The target was the reactive intermediate deaminase TdcF.

Target sequence: MKNVISSELAPKAVGPYSAGIEKNGTVYLSGQLPIDAATGLMPEGIKEQTTMSLKNVESLLVSAGLSFDDVVKTTVYLSDINNFAAMNEVYQSVFKAPFPARSAFAVRDLPKGALVEIECIAIK

Starting minibinder sequence: MTIVAEAAKDKDGKPWFFIYIDGVYSRLVDEEAAVEITGVKDRADLLRRWRMVDGRSRATIQT

Predicted starting complex, target first:
């Protein structure tokens, strides 16, 4: 039986998906847009958006009793590959070695005009 | 070093703190860890430093 993961500190899922799912000790988090759950707004700028996306990821991890140290895989979606270095600067401030496996790449568009979206898989 | 602890509460009313160190986001912690990270004496000391900053409830600690 799969279990739903949610947090009031992260944006609510507004569609046919869960913010997170746990099954058999593996946690799958939906891609986190850089939306501030308290205001519904996105900060401007890639570093601020990367921070907000990671705060949303962390809020979901914490609700499952986990931290960034339990993350084994990340996928980072960028609206512009030229934002990679700035994104990476923030990313390295919250993840410690040994780092999760990572895919990072640019896509044509992200929802709501976001500059970044971050998806994680964690293991309990 | 400047540490900012930005308060939030979960569904059950338990306090959580987003920690920034010299303006850079670090991690989300519970109250016990927030007291430890900031180096304040106790929960009351943390709350005494409480201010509303830019619509956010934050404690700022200079170490």
């Amino acid at each position: 039986m799969k279990n739903v993961i949610s947090s009031e500190l992260a944006p609510k899922a507004v569609g046919p998906y869960s913010a997170g799912i746990e099954k058999n000790g593996t946690v799958y988090l939906s891609g986190q847009l850089p939306i501030d759950a308290a205001t519904g707004l996105m900060p401007e700028g890639i570093k601020e958006q990367t921070t907000m996306s990671l705060k949303n990821v962390e809020s979901l991890l914490v609700s499952a009793g986990l931290s960034f140290d339990d993350v084994v895989k990340t996928t980072v979606y960028l609206s512009d590959i030229n934002n990679f270095a700035a994104m990476n600067e923030v990313y390295q401030s919250v993840f410690k070695a040994p780092f999760p496996a990572r895919s990072a790449f640019a896509v044509r568009d992200l929802p709501k005009g976001a500059l970044v979206e971050i998806e994680c898989i964690a293991i309990k | 070093m400047t540490i900012v602890a930005e308060a939030a509460k979960d569904k059950d009313g338990k306090p959580w703190f987003f920690i920034y160190i010299d303006g850079v986001y670090s991690r989300l912690v519970d109250e016990e860890a927030a007291v430890e990270i900031t180096g304040v004496k106790d929960r009351a000391d943390l709350l005494r430093r409480w201010r509303m900053v830019d619509g956010r409830s934050r404690a700022t600690i200079q170490t």

All structures and binding effects were predicted from computer models, not measured.

The first candidate was S26K/E31A/R56K. In the starting binder, Ser26 grazed target Val94, Glu31 sat in the first helix without a lasting target contact, and Arg56 on strand 5 formed a salt bridge with target Asp36. The candidate was predicted to bind more tightly and became the best design so far. Lys56 kept the salt bridge, although it lay near the like charge of target Lys55, and the other two positions gained no contacts. The interface offered no clear explanation, and no single replacement could be credited.

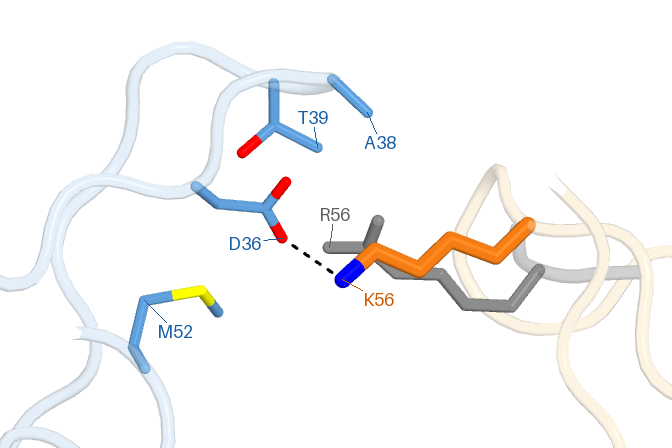
R56K beside target Asp36, Ala38, Thr39 and Met52, with the old side chain gray, the new one orange and target residues blue. Dashes in these pictures mark polar contacts in a single prediction; the text follows the consensus of the predictions, so the two can differ.

F18Y added a hydroxyl to binder Phe18, a strand 2 residue that rested against target Lys55. The replacement was predicted to be deleterious and was dropped. Tyr18 still lay against Lys55 and also made a hydrogen bond to target Ser59. A hydroxyl must shed water to enter an interface, and the new bond may not have repaid that cost.

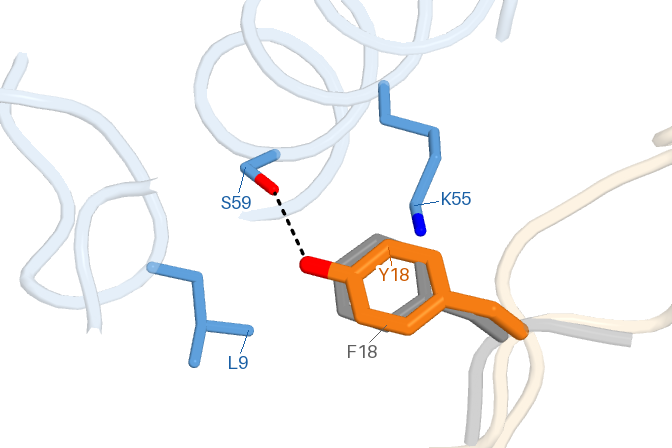
F18Y with target Leu9, Lys55 and Ser59.

R27D/L28K changed neighbors on binder strand 3. Arg27 only brushed target Glu58, whereas Leu28 made a backbone hydrogen bond to Glu58 and nestled against target Glu58, Ser59 and Val62. This candidate was far inferior by the score. It could not be placed reliably on the target. Putting a charge where leucine had covered Val62 was a plausible cause, but the charge reversal at position 27 could also have contributed.

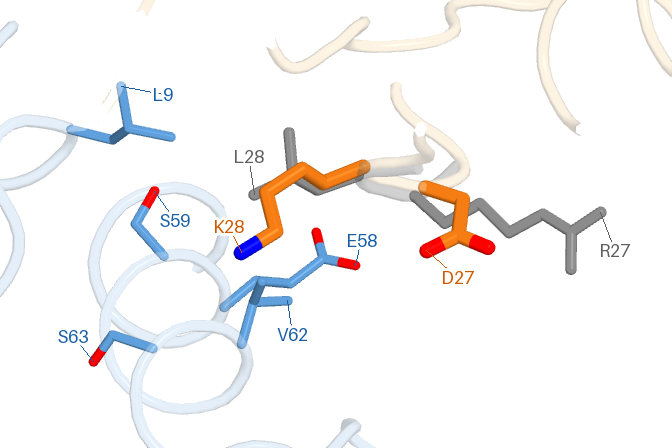
R27D/L28K overlaid on the earlier design's pose, near target Leu9, Glu58, Ser59 and Val62.

R43P/A44E altered the binder's second helix, where neither Arg43 nor Ala44 consistently reached the target. The pair was predicted to be neutral and was not kept. Pro43 and Glu44 also stayed clear of the interface, which probably explained why a sizeable shift in charge mattered so little.

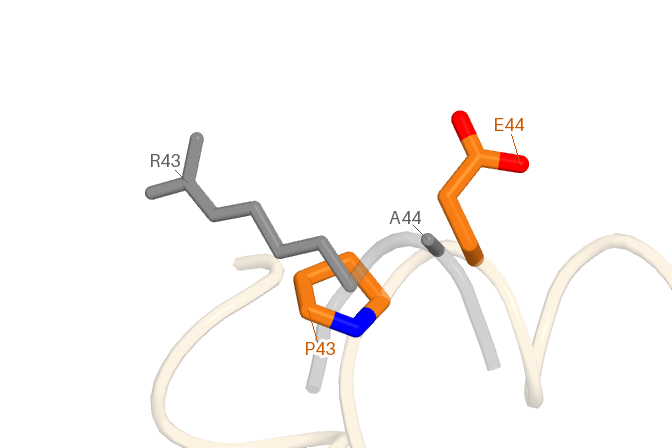
R43P/A44E, with no target residue near enough to draw.

R43P was then tried alone, again replacing the binder arginine away from the interface. By the score it was about level with the best design so far, which kept Arg43. Pro43 picked up no contact. Proline often disrupts helices, but this position appeared to tolerate it.

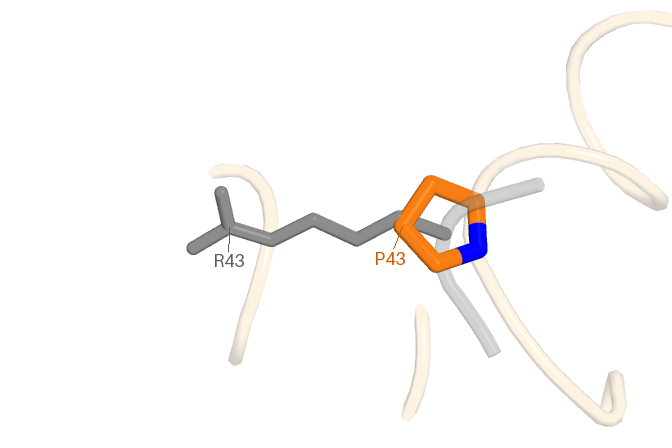
R43P alone, with no target residue in view.

A8R/K11N replaced binder Ala8, which skimmed target Leu9 from strand 1, and Lys11, a loop residue leaning on target Glu8. The candidate was predicted to bind more weakly and was set aside. Arg8 pressed against Leu9 and formed a salt bridge with target Asp36, while Asn11 still met Glu8. Losing a positive charge near Glu8 may have outweighed these additions, though the two replacements were not separated.

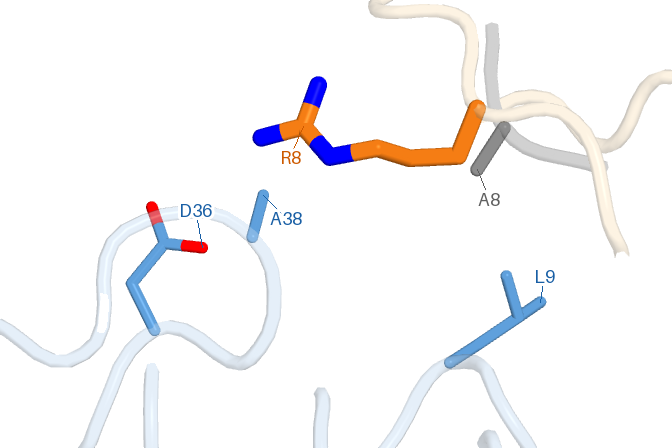
A8R with target Leu9, Asp36 and Ala38.

L28H changed only the binder leucine that lay across target Glu58, Ser59 and Val62. It was predicted to be strongly deleterious, and Leu28 stayed. No dependable binding arrangement emerged for the histidine variant. Here the loss could be assigned to one position: a flat, polar ring seemed a poor substitute for a branched hydrocarbon on this stretch of target helix.

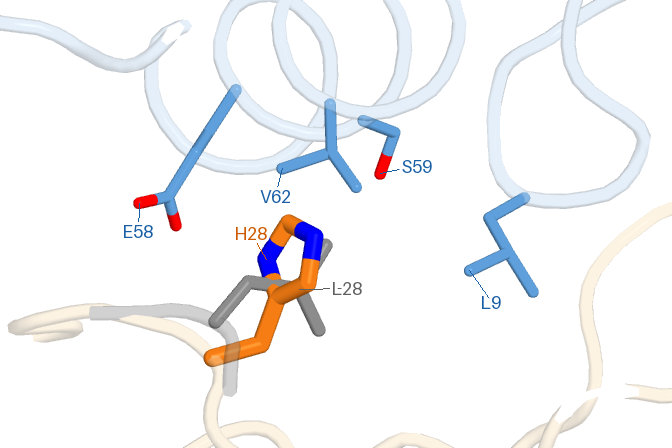
L28H with target Leu9, Glu58, Ser59 and Val62.

K11P put proline in the binder loop where lysine had rested on target Glu8. Predicted binding was much weaker. Pro11 still met Glu8, but binder Trp16 lost its contact with target Leu9 as binder Ala8 gained one, and binder Lys56 was no longer close to target Lys55. Proline restricts the backbone, so it may have reshaped the loop and shifted the adjoining strands.

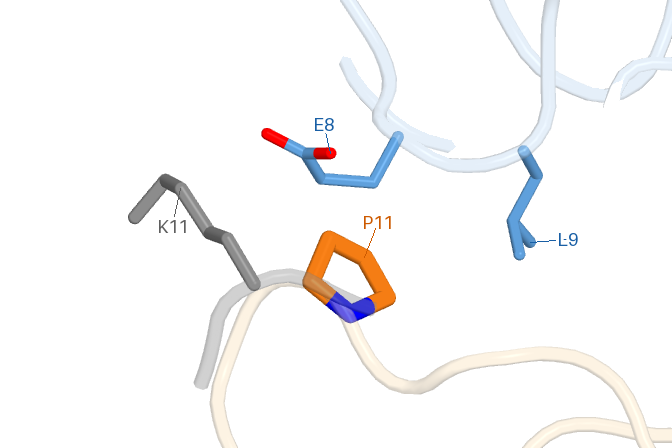
K11P beside target Glu8 and Leu9.

K9Y/D10V removed two charges from binder strand 1, where Lys9 lightly touched target Leu9 and Asp10 grazed both Glu8 and Leu9. The pair proved far inferior by the score. The model found no convincing placement, and such faint original contacts did not explain the loss. One or both residues may have helped to shape the adjacent loop.

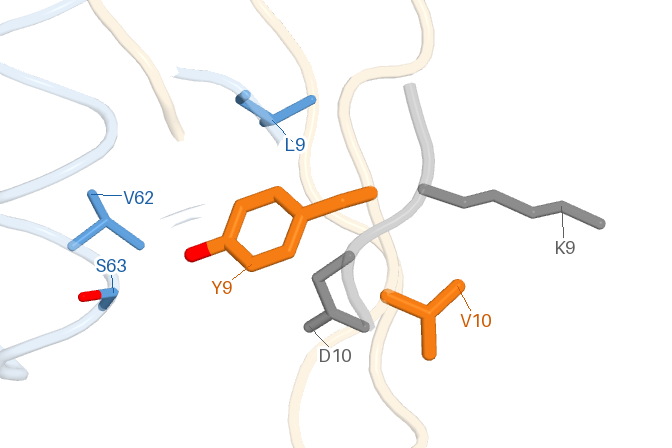
K9Y/D10V with target Leu9, Val62 and Ser63.

W50Q replaced a binder loop tryptophan that had no persistent contact with the target. The replacement was predicted to be beneficial and joined S26K/E31A/R56K in the best design so far. Gln50 did not engage the target either, so any reason was probably indirect. A smaller, polar side chain might simply have suited the binder's own loop better.

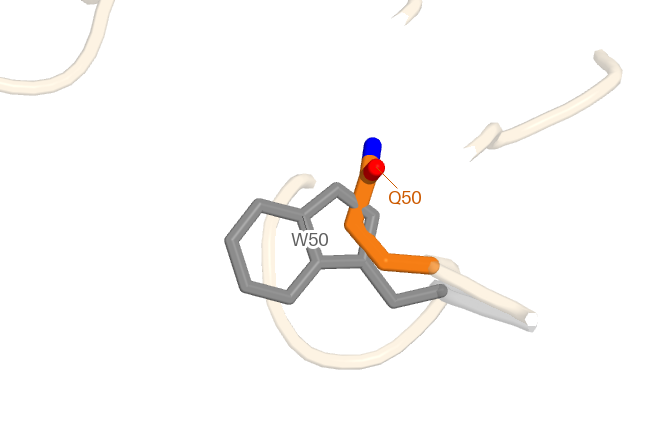
W50Q, with no target residue close enough to show.

K26G removed a strand 3 side chain at a binder position that brushed target Ser93 and Val94. The predicted effect was neutral, and Lys26 was retained. Gly26 still grazed Val94, while binder Tyr20 settled against target Lys55 and binder Lys11 lost its contact with target Glu8. The side chain at position 26 therefore seemed to contribute little.

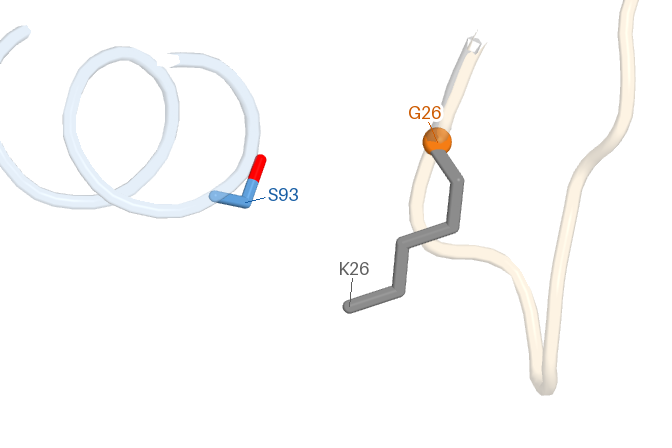
K26G next to target Ser93.

E6K/Y25I/L28Q changed three binder residues. Glu6 formed a salt bridge with target Lys55. Tyr25 lay against target Thr51, Lys55 and Val94, with a hydrogen bond to Glu58 and a backbone hydrogen bond to Ser93, and Leu28 covered target Glu58, Ser59 and Val62. The candidate was predicted to bind far more weakly. Its position on the target was uncertain, and each replacement was a possible cause: Lys6 could repel Lys55, isoleucine lacked tyrosine's ring and hydroxyl, and glutamine made position 28 polar.

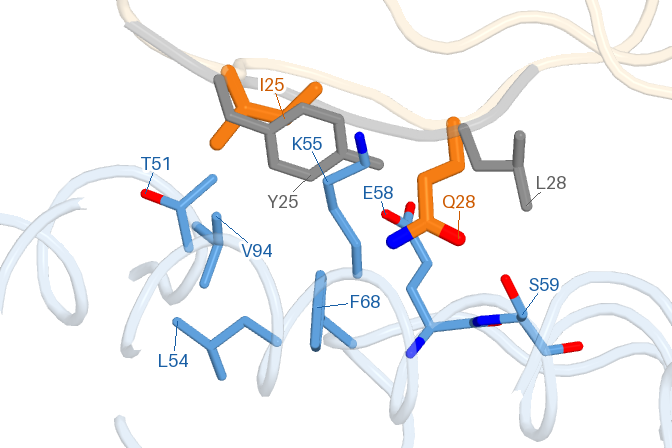
Y25I/L28Q overlaid on the earlier design's pose, with target residues including Thr51, Lys55, Glu58 and Val94.

K9H/R43P combined a change at binder Lys9, which grazed target Leu9, with proline at the noncontacting Arg43. This candidate was superior by the score, and both replacements were carried forward. His9 lightly touched target Glu8 as well as Leu9, while Pro43 remained off the interface. The earlier neutral result for R43P pointed toward histidine as the source of the gain, but that test preceded W50Q, and the faint contacts explained little.

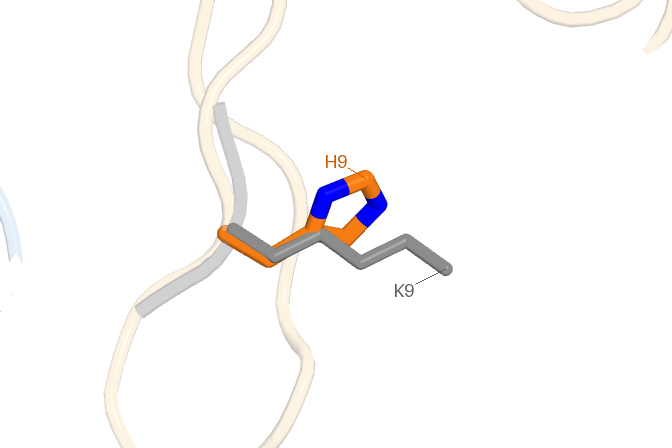
K9H, with no target residue within drawing range.

F18Q/G55N replaced the binder phenylalanine lying against target Lys55 and a binder loop glycine that skimmed target Ala38 and Thr39. Together they were predicted to be strongly deleterious. No trustworthy complex was obtained. Glutamine may have covered the hydrocarbon part of Lys55 less well than a ring did, or the loop may have needed glycine's backbone freedom.

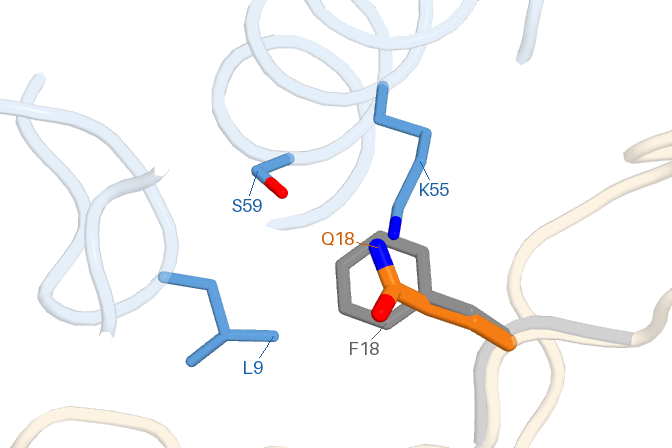
F18Q overlaid on the earlier design's pose, near target Leu9, Lys55 and Ser59.

W16Y/K26Q/I61F involved three binder strands. Trp16 spanned target Leu9 and Val62, Lys26 brushed target Ser93 and Val94, and Ile61 had no regular partner on the target. The candidate was inferior by the score. Tyr16 kept both partners, Gln26 grazed Val94 and Phe61 stayed off the interface. Elsewhere, binder Tyr25 lost its contact with Val94 and binder Tyr20 came to rest against target Lys55. The smaller ring at position 16 may have covered the hydrophobic patch less fully, although it was not tested alone.

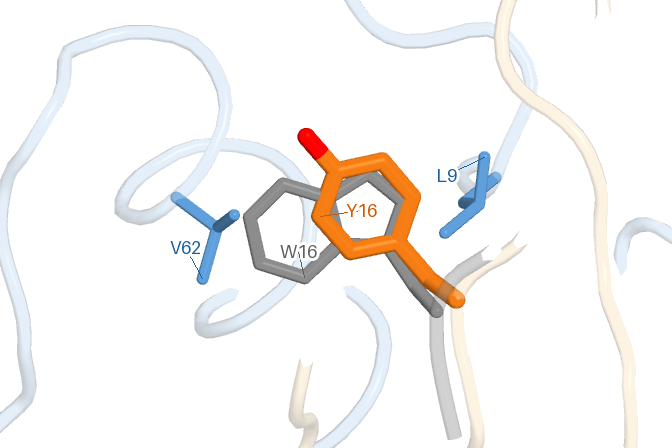
W16Y with target Leu9 and Val62.

P15F exchanged a proline on binder strand 2 that had no stable target contact. The candidate was predicted to bind more weakly, so Pro15 remained. Phe15 found no partner either, and binder Ala8 lost the contact it made with target Leu9 in the best design so far. Proline may have helped to hold the neighboring strands in position.

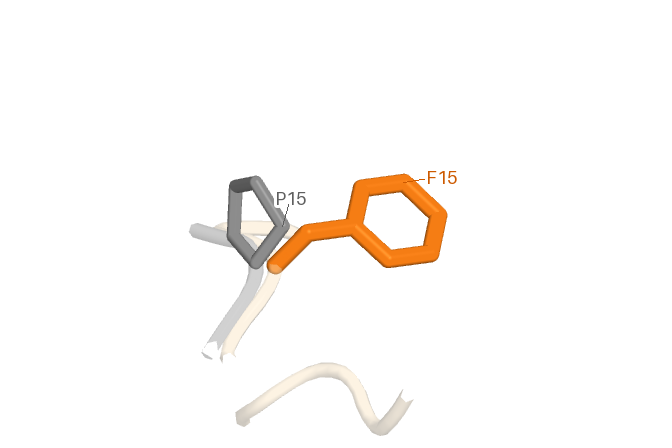
P15F, with no target residue near enough to appear.

K11N/L28H/K56N altered binder Lys11, which rested on target Glu8, binder Leu28, which met target Leu9, Glu58, Ser59 and Val62, and binder Lys56, which paired with target Asp36. By the score, the result was far inferior. The binder sat differently: Asn11 grazed target Ala13, Gly15 and Tyr17, His28 lay against target Val14 and made a backbone-to-backbone hydrogen bond with Gly40, and Asn56 had no lasting contact. L28H had been damaging alone and was the leading suspect, though losing the salt bridge may have added to the effect.

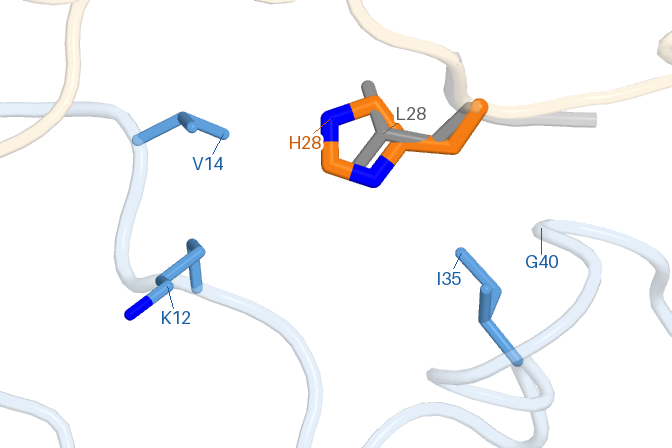
L28H near target Lys12, Val14, Ile35 and Gly40, with the earlier binder superimposed on this candidate's pose.

E6R/F18L/R27E changed two binder residues that engaged target Lys55, Glu6 through its charge and Phe18 through its ring, along with Arg27 at the edge of target Glu58. The combination was predicted to be highly deleterious. The model could not settle on a bound position. Arg6 would have turned attraction to Lys55 into repulsion, and Leu18 offered less surface, but neither could be separated from the charge reversal at position 27.

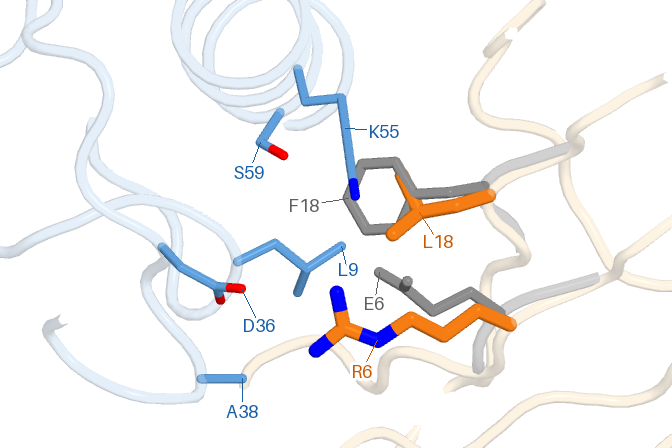
E6R/F18L overlaid on the earlier design's pose, with target Leu9, Asp36, Ala38, Lys55 and Ser59.

D10F/L28R replaced binder Asp10, in light contact with target Glu8 and Leu9, and binder Leu28, seated among target Leu9, Glu58, Ser59 and Val62. This candidate was predicted to bind much more weakly. It too lacked a credible placement. Arginine might seem a natural partner for Glu58, but the result fitted the apparent need for a nonpolar side chain at position 28, with a contribution from D10F also possible.

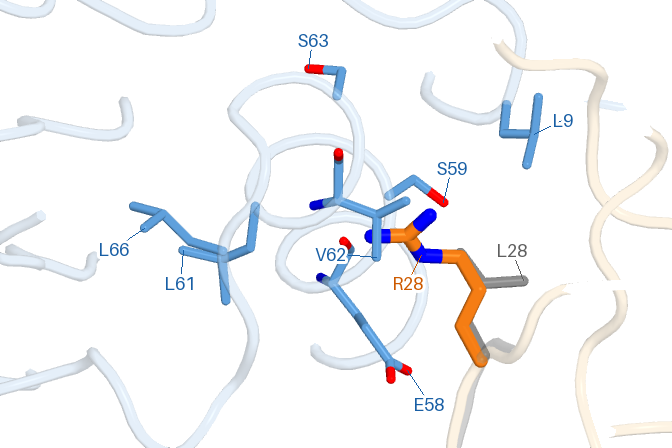
L28R overlaid on the earlier design's pose, with target residues including Leu9, Glu58, Ser59 and Val62.

The best design overall carried K9H/S26K/E31A/R43P/W50Q/R56K. It was far superior to the start by the score, and its interface was predicted with confidence.

Final sequence: MTIVAEAAHDKDGKPWFFIYIDGVYKRLVDAEAAVEITGVKDPADLLRRQRMVDGKSRATIQT

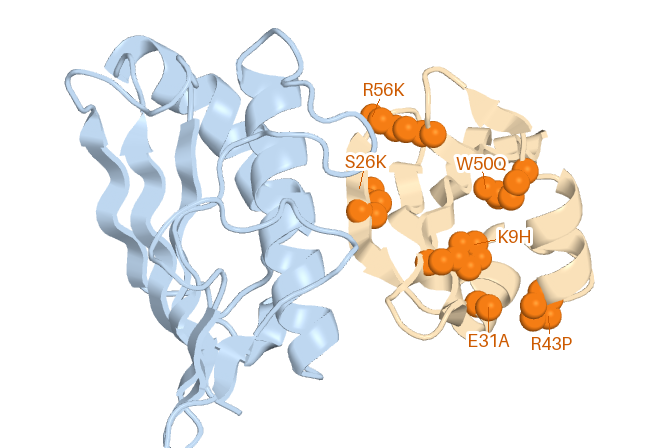
The whole final complex, with the target pale blue, the binder pale orange and side chains that differ from the start as orange spheres.

The predictions favored a binder that covered target Leu9 and Val62 with hydrophobic side chains, chiefly Leu28 and Trp16, with a small Ala8 beside Leu9. Around target Lys55, they favored the rings of binder Phe18 and Tyr25, an acidic Glu6 and a hydrogen bond from Tyr20, with Tyr25 also bonding to target Glu58 and Ser93. Binder Lys56 supplied a positive charge for target Asp36, and binder Lys11 rested on target Glu8. The evidence was firmest for Leu28, Phe18 and Lys11, each of which was replaced alone. The others changed only in combinations, and Tyr20 was never varied.

The changes to avoid, by these predictions, were polar or charged side chains at binder position 28, an added hydroxyl at 18, proline at 11, phenylalanine in place of Pro15 and, less certainly, a positive charge at 6 or a hydrophobic residue at 10. An extra hydrogen bond or salt bridge did not guarantee a benefit. The candidates with predicted gains preserved the central contacts and changed residues at the margin of the interface or beyond it.